Interviewer: The target is a DUF4440 domain-containing protein from Actinomycetota, and the binder is a nanobody.
Target sequence: MGEPDRDAALLIAEQRLQEAQRNGDVAELDRLLDDRLVAIGPDGTRFSKADDLEGYRSGGSVVDELTQESLESLVVGTTGVTFVVCRVTGRFGGVPLTARLRYTRTWAFGADVGWRIVAAQLTVVG
Starting binder sequence: QVQLQESGGGLVQAGGSLRLSCAKSGRTSKIQIIGWFRQAPGKEREFVAAINFFFNVTNYADSVKGRFTILRDKGMNTAYLQMNSLEPEDTAVYYCAANEDLFSELEDMEFWGQGTQVTVSS

This is the structural model for those sequences.
Amino acid sequence: MGEPDRDAALLIAEQRLQEAQRNGDVAELDRLLDDRLVAIGPDGTRFSKADDLEGYRSGGSVVDELTQESLESLVVGTTGVTFVVCRVTGRFGGVPLTARLRYTRTWAFGADVGWRIVAAQLTVVG
Amino acid sequence: QVQLQESGGGLVQAGGSLRLSCAKSGRTSKIQIIGWFRQAPGKEREFVAAINFFFNVTNYADSVKGRFTILRDKGMNTAYLQMNSLEPEDTAVYYCAANEDLFSELEDMEFWGQGTQVTVSS
Repeated sequence: MGEPDRDAALLIAEQRLQEAQRNGDVAELDRLLDDRLVAIGPDGTRFSKADDLEGYRSGGSVVDELTQESLESLVVGTTGVTFVVCRVTGRFGGVPLTARLRYTRTWAFGADVGWRIVAAQLTVVG
Repeated sequence: QVQLQESGGGLVQAGGSLRLSCAKSGRTSKIQIIGWFRQAPGKEREFVAAINFFFNVTNYADSVKGRFTILRDKGMNTAYLQMNSLEPEDTAVYYCAANEDLFSELEDMEFWGQGTQVTVSS
């Protein structure tokens, strides 16, 4: 797959991720998250792929609404970065949330698996 | 191990105010969720309020909205429950509870305090 095809594939992967989050689709999240994922929360907390999946699996993380407000992307070789702002309504750690979240997600491309997220950081906007 | 200590309970007249404290101690890196629960004699323990430190958001049971407020120390060692306009129906043992895990439900709180009695006389 050439670089222009990778650009399009990255945008599709980002949309797949957001749909998986909306639906609590653990199987799809498992496909989109690299086992080595390191994610950083708005309070600086570091968490893993296993932590993220357990949140959805246990019912501690539930997304009721997720609306993308902006998306920018960058592809350099087999590295992709998405910059996203989403409005989210849901429950996290059992506590309701309505917020605008800003994400930076770093993706790695593999020929057999496509784009997988290897790093992420999010913050609460406003 | 995380250890929780409630304080600030006591006897107060209806319409009065109390502030409960939940102090965390022990060697732990962080608490992600703190919740307040209460149990009146002969009743099941019920949710009162919770704060998610990860997102800095709070939630309250309908019965206490507008009257109770969770406050936090900036150092994150102590959370408070400010209770205003107290009613006799607020009489209960109040417990604080905490999770280090961001992703568990409130019904599965990992650490619990011993409780502090709040009595509201008419």
Every structure and every verdict we discuss comes from a prediction model's view of the interface, not from a laboratory measurement.

Interviewer: The first design makes one swap in the binder's CDR3 loop, S to P at position 104. Would you keep it or drop it?

Designer: Numbers here simply count along each chain. In the starting template, S104 makes only light contact with the target's G60, G93 and G94. Drop it; predicted binding suffers. P104 sits against G93 and its backbone hydrogen-bonds to S58, but the whole pose moves. The binder's N52 loses its hydrogen bond to the backbone of F92 and its contact with V95, and F54 loses T45. I33 and F37 pick up contacts with V95, and I33 also reaches F92. Proline is rigid, so it may force the loop into a shape that costs more than it gains. The starting sequence remains the template.

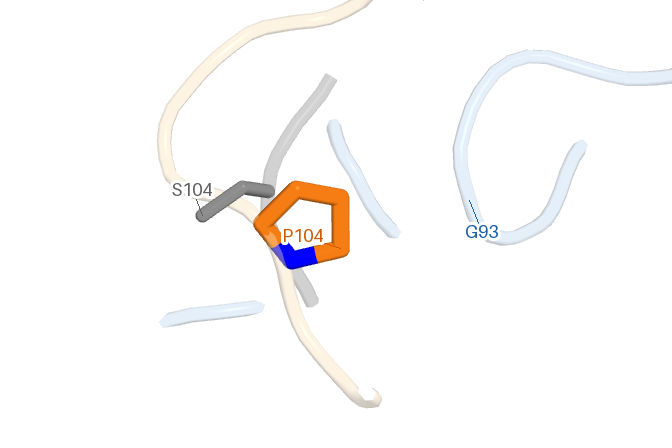
S to P at position 104 of the binder, with the old side chain in gray, the new one in orange and the target's G93 in blue. The close-ups each come from a single predicted structure, whose polar contacts are dashed; the description keeps to bonds found in a majority of the models.

Interviewer: Next, two swaps in CDR1: K to H at position 30 and Q to S at position 32. Describe the change in predicted affinity.

Designer: K30 hydrogen-bonds to the target's T45, and Q32 lightly touches D43 and T45. Predicted affinity falls. Neither H30 nor S32 holds a steady contact with the target. Both new side chains are shorter, so they probably reach this patch less well. Because the swaps come together, the loss can't be assigned to either one. The template is unchanged.

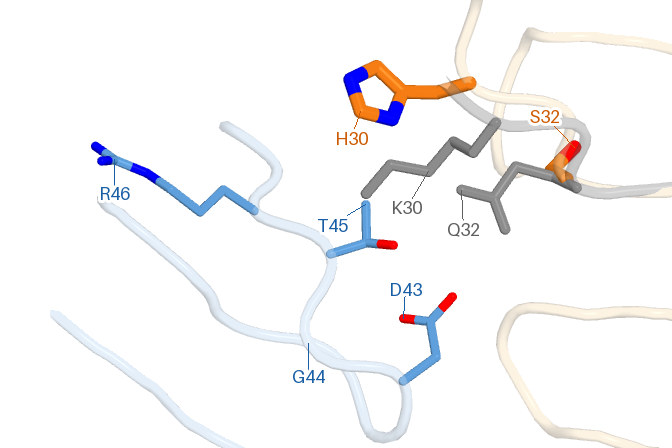
K to H at position 30 and Q to S at position 32, beside the target's D43, G44, T45 and R46.

Interviewer: Another pair: K to Q at position 30, and F to I at position 55 in CDR2. Is the binder better or worse than the template?

Designer: K30 has that hydrogen bond to T45. F55 lies in a greasy patch of the target made by P42, F92, L97, L101 and L122. The answer is much worse, as predicted: the model no longer settles on a binding pose it trusts, so there are no new contacts to read. Isoleucine is smaller than phenylalanine and has no aromatic ring, so it may fill that patch poorly. Still, position 30 changes too, and this design can't separate the two. The template stays.

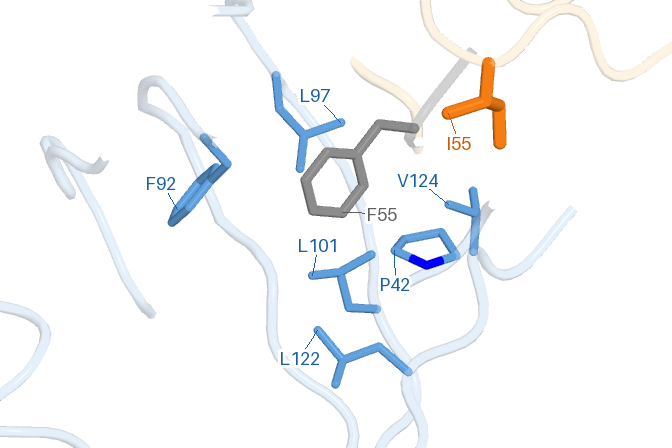
F to I at position 55, facing the target's P42, F92, L97, L101, L122 and V124.

Interviewer: Now a single swap in CDR1, Q to H at position 32. Keep it or drop it?

Designer: Q32 only grazes D43 and T45 in the template. Either way; predicted binding doesn't shift. H32 rests more firmly on T45, while V57 gains a contact with V95 and F103 gains one with D52. Those additions look favorable, yet the prediction gives them no visible weight, and the contacts don't say why. The swap is not carried forward.

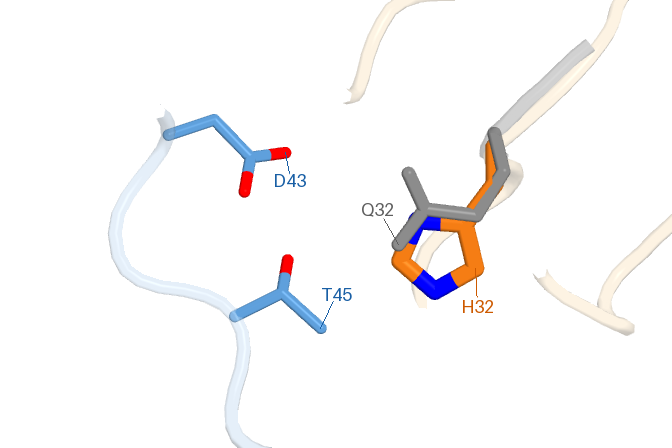
Q to H at position 32, near the target's D43 and T45.

Interviewer: Two swaps in different loops: I to F at position 33 in CDR1, and F to N at position 103 in CDR3. What happens to predicted affinity?

Designer: I33 sits against the target's G93. F103 lies across F47, D51 and G55, and its backbone hydrogen-bonds to S58. Predicted affinity falls steeply, and the model again gives no pose it can stand behind. Asparagine is small and polar where phenylalanine was large and greasy, which probably sacrifices much of the contact around F47. The bulkier F33 could also be at fault, and nothing here tells the two apart. The template holds.

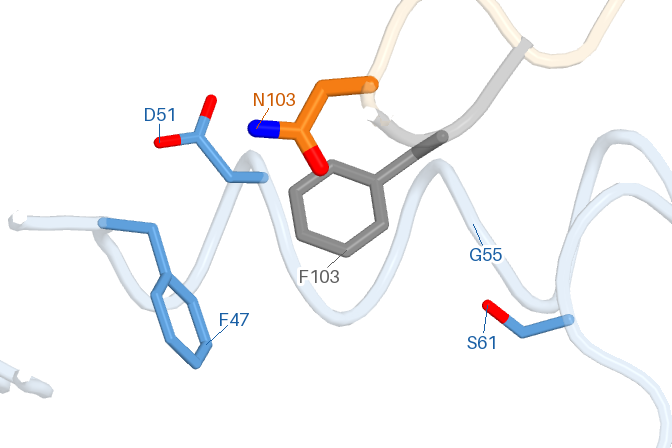
F to N at position 103, near the target's F47, D51, G55 and S61.

Interviewer: Staying in CDR3, D to K at position 101 together with E to N at position 105. Better or worse than the template?

Designer: D101 has no steady contact with the target, and E105 sits on G59. Better, by prediction. K101 now forms a salt bridge with the target's E54, and the side chain of N105 hydrogen-bonds to the backbone of S58. V57 also gains V95. The target has several acids here, D51, D52 and E54, so trading negative charge for a positive and a neutral residue plausibly suits it. How the gain divides between the two swaps is unknown. Both are carried forward, so the template now has K101 and N105.

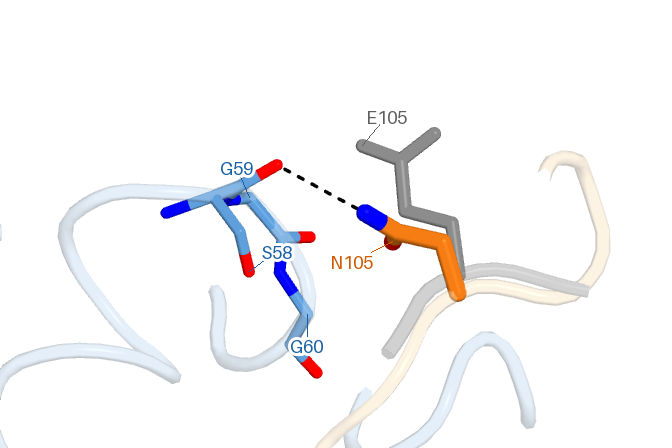
E to N at position 105, beside the target's S58, G59 and G60.

Interviewer: What if both of those positions become alanine, K to A at 101 and N to A at 105? Keep or drop?

Designer: That removes the side chains behind the salt bridge to E54 and the hydrogen bond to the backbone of S58. Drop it; binding is predicted to suffer. A101 touches nothing steadily, and A105 only brushes G60. F55 gains contact with L122, but that doesn't make up for it. Alanine has neither charge nor a polar group to offer, which likely explains the loss, though again the pair is tested as a pair. K101 and N105 stay.

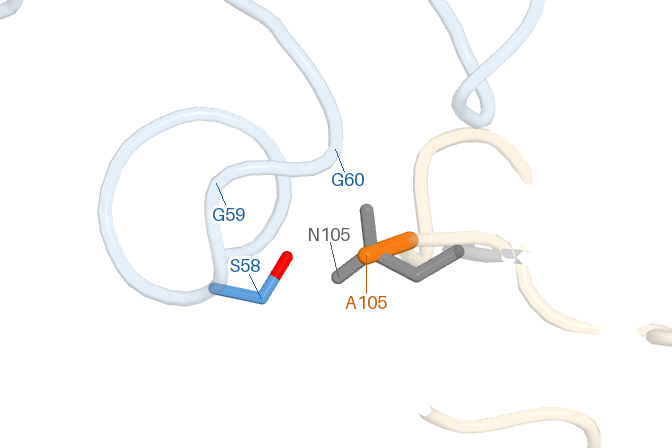
N to A at position 105, beside the target's S58, G59 and G60.

Interviewer: Over to CDR2, with N to Y at position 52. Describe the change in predicted affinity.

Designer: The side chain of N52 hydrogen-bonds to the backbone of F92 and also rests on V95. Predicted affinity falls sharply, and no trustworthy pose comes back, so Y52 has no contacts to report. Tyrosine is much larger than asparagine, and probably doesn't fit where the smaller side chain did. This is a lone swap, so the damage belongs to position 52. The template is unchanged.

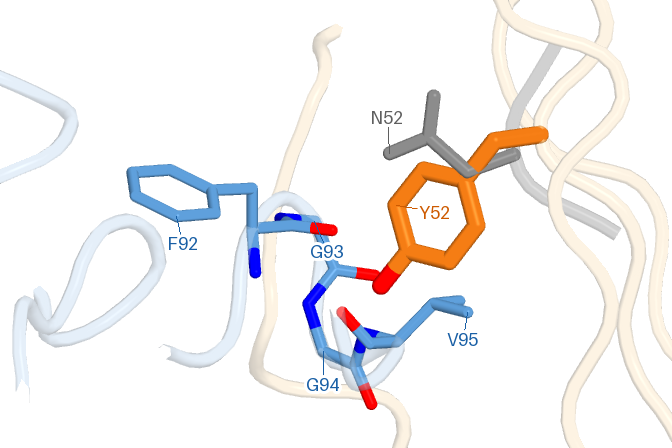
N to Y at position 52, laid onto the earlier design's pose, near the target's F92, G93, G94 and V95.

Interviewer: Next door, F to A at position 53. Does it leave the binder better or worse than the template?

Designer: F53 is a large aromatic residue, but it makes only faint contact with the target's D43. Neither; predicted binding looks about equal. A53 has the same faint contact with D43. The phenylalanine seems to contribute little to the interface, so there is little to lose. The template keeps F53.

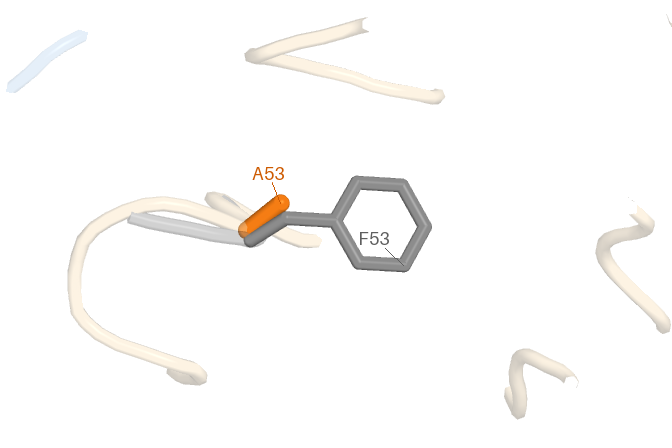
F to A at position 53, where no target residue is close enough to be drawn.

Interviewer: Now that same F to A at position 53, joined by F to M at position 54. Keep or drop?

Designer: F54 covers G41, P42, T45 and F47 on the target. Keep it; binding is predicted to improve. M54 holds all four and adds D43. F55 gains L122 and L102 gains D51, while K101 loses its salt bridge with E54. Since F53A alone changes nothing noticeable, the gain points to M54, or to the two acting together. Methionine is greasy but flexible, which may help it settle over this uneven patch. The template now carries A53 and M54.

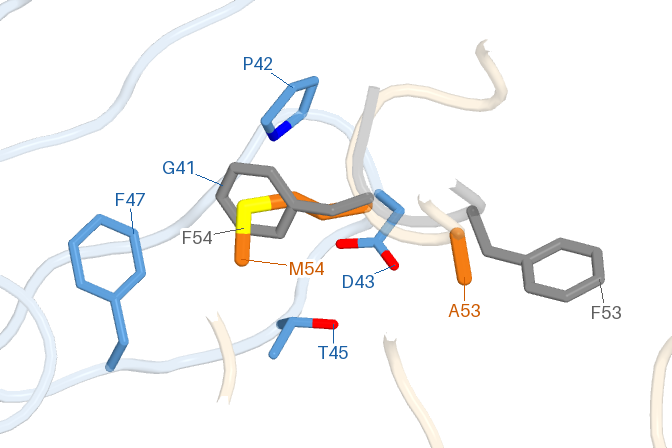
F to A at position 53 and F to M at position 54, with the target's G41, P42, D43, T45 and F47.

Interviewer: Back in CDR3, L to P at position 102. What does that do to predicted affinity?

Designer: L102 touches T45, F47 and D51. Predicted affinity rises, even though P102 keeps only D51. The contact list doesn't explain a gain that comes with fewer contacts. One possibility is that proline's rigidity helps hold the loop in its bound shape, but that is a guess. P102 joins the template.

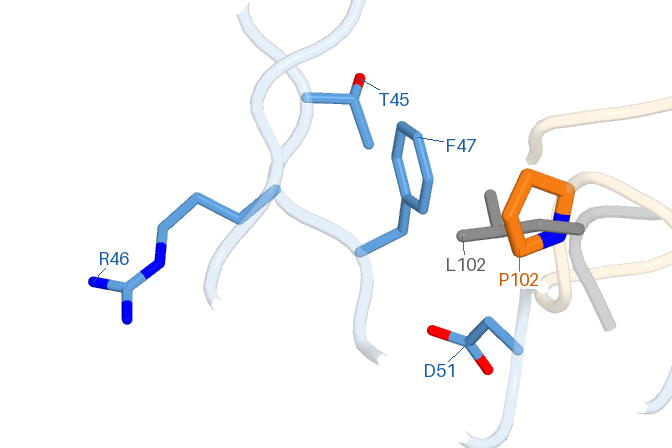
L to P at position 102, near the target's T45, R46, F47 and D51.

Interviewer: A subtle one in CDR1: I to L at position 33. Better or worse than the template?

Designer: I33 sits on G93. Worse, according to the prediction. L33 still sits on G93, and N59 even gains V95. The two side chains are equally greasy and the same size, differing only in where they branch, so shape may matter here. The listed contacts don't account for the drop. I33 stays.

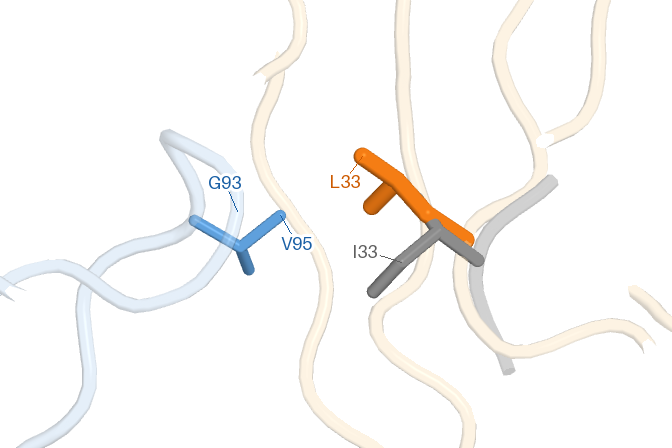
I to L at position 33, near the target's G93 and V95.

Interviewer: Q to H at position 32 again, this time on the current template. Keep or drop?

Designer: Q32 now rests properly on T45, where it only grazed it at the start. Either way; predicted binding doesn't move. H32 touches T45 more lightly, while K30 adds contact with the same residue. That may be a fair trade, one neighbor covering for the other. The template keeps Q32.

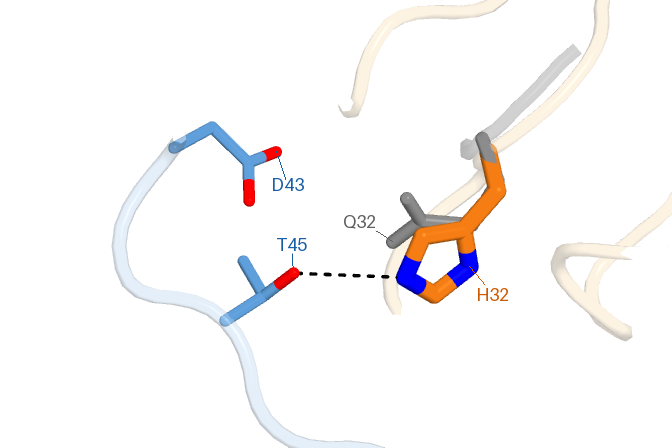
Q to H at position 32 on the updated template, near the target's D43 and T45.

Interviewer: Then K30 itself, K to R at position 30. Describe the change in predicted affinity.

Designer: In this template K30 forms a salt bridge with D43 as well as the hydrogen bond to T45. Predicted affinity holds steady. R30 keeps the salt bridge but not the hydrogen bond. Both residues are long and positively charged, which is probably why either serves next to an acid. K30 remains.

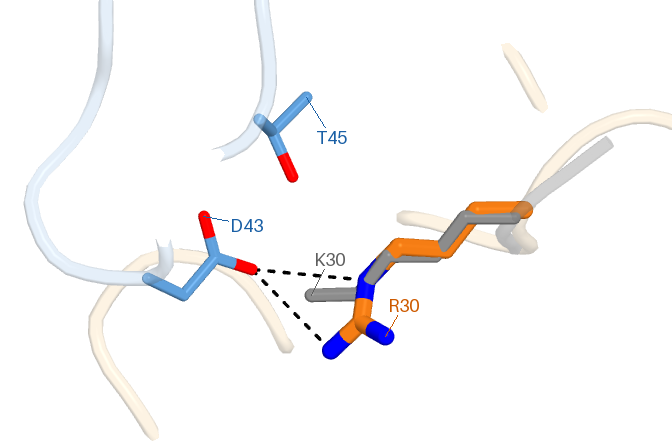
K to R at position 30, near the target's D43 and T45.

Interviewer: Two at once: I to V at position 33 and M to Y at position 54. Is that better or worse than the template?

Designer: I33 sits on G93, and M54 spans G41, P42, D43, T45 and F47. Far worse, by prediction. V33 only skims G93 and V95, and Y54 keeps G41, P42 and F47 but loses D43 and T45. F103 trades D52 for F92. Valine is smaller and tyrosine is stiffer and more polar, so either could contribute; the pair doesn't say which. The template stands.

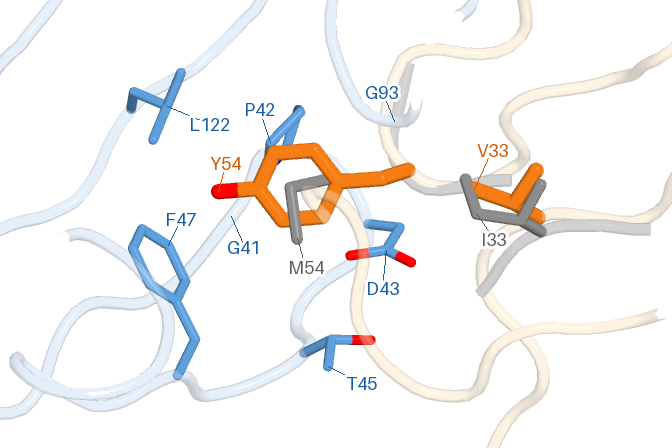
I to V at position 33 and M to Y at position 54, with the target's G41, P42, D43, T45, F47, G93 and L122.

Interviewer: And K to R at position 30 combined with I to L at position 33. Keep or drop?

Designer: The old contacts are K30 with D43 and T45, and I33 with G93. Drop it; predicted binding suffers. R30 keeps the salt bridge with D43 and adds a hydrogen bond to its backbone, L33 stays on G93, N59 gains V95, and M54 loses G41. Alone, K30R is neutral and I33L is harmful, so leucine is the likelier culprit. The template is unchanged.

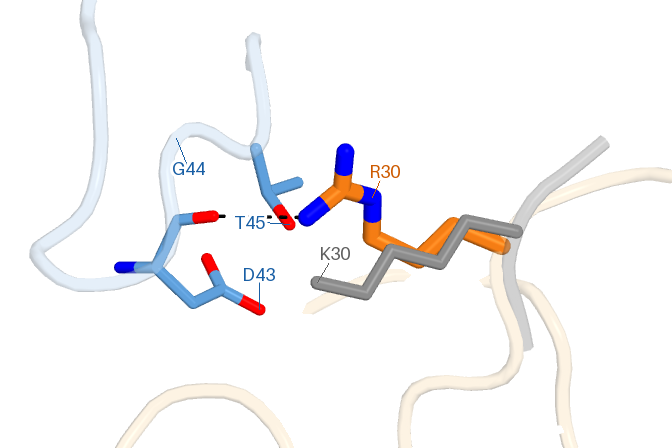
K to R at position 30, near the target's D43, G44 and T45.

Interviewer: So which design is the overall best?

Designer: The template as it now stands, with A53, M54, K101, P102 and N105. It is predicted to bind far better than the starting design.
Best design sequence: QVQLQESGGGLVQAGGSLRLSCAKSGRTSKIQIIGWFRQAPGKEREFVAAINAMFNVTNYADSVKGRFTILRDKGMNTAYLQMNSLEPEDTAVYYCAANEKPFSNLEDMEFWGQGTQVTVSS

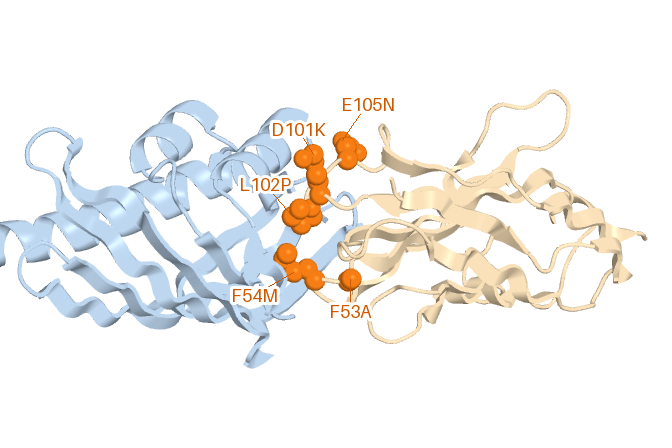
The whole complex, with the target in pale blue, the binder in pale orange, and the side chains that differ from the start as orange spheres.

Interviewer: What does this target want from a binder?

Designer: The predictions favor a greasy core with polar and charged contacts around it. At 55, they favor keeping phenylalanine against P42, F92, L97, L101 and L122; the isoleucine design collapses, though K30 changes there too. At 54, flexible, greasy methionine over G41 to F47 looks best, and tyrosine appears in a failed pair. At 103, a large aromatic on F47 and D51 seems worth protecting, with the same caution about paired swaps.

Position 33 favors isoleucine on G93. Leucine alone is worse, while phenylalanine and valine appear only in failing pairs. Position 52 favors asparagine, which bonds to the backbone of F92, and bulky tyrosine there is to be avoided.

Around the edge, position 30 favors a long positive side chain near D43, lysine or arginine alike. Position 32 tolerates glutamine or histidine. At 105, asparagine suits the backbone of S58, and near the target's acids a lysine at 101 looks preferable to an aspartate. Those two were only tested together, and K101's salt bridge is absent from the best design's predicted contacts, so its share is uncertain. Position 53 can shrink to alanine at no predicted cost. Proline helps at 102 but hurts at 104, so the predictions favor rigidity only in the right spot.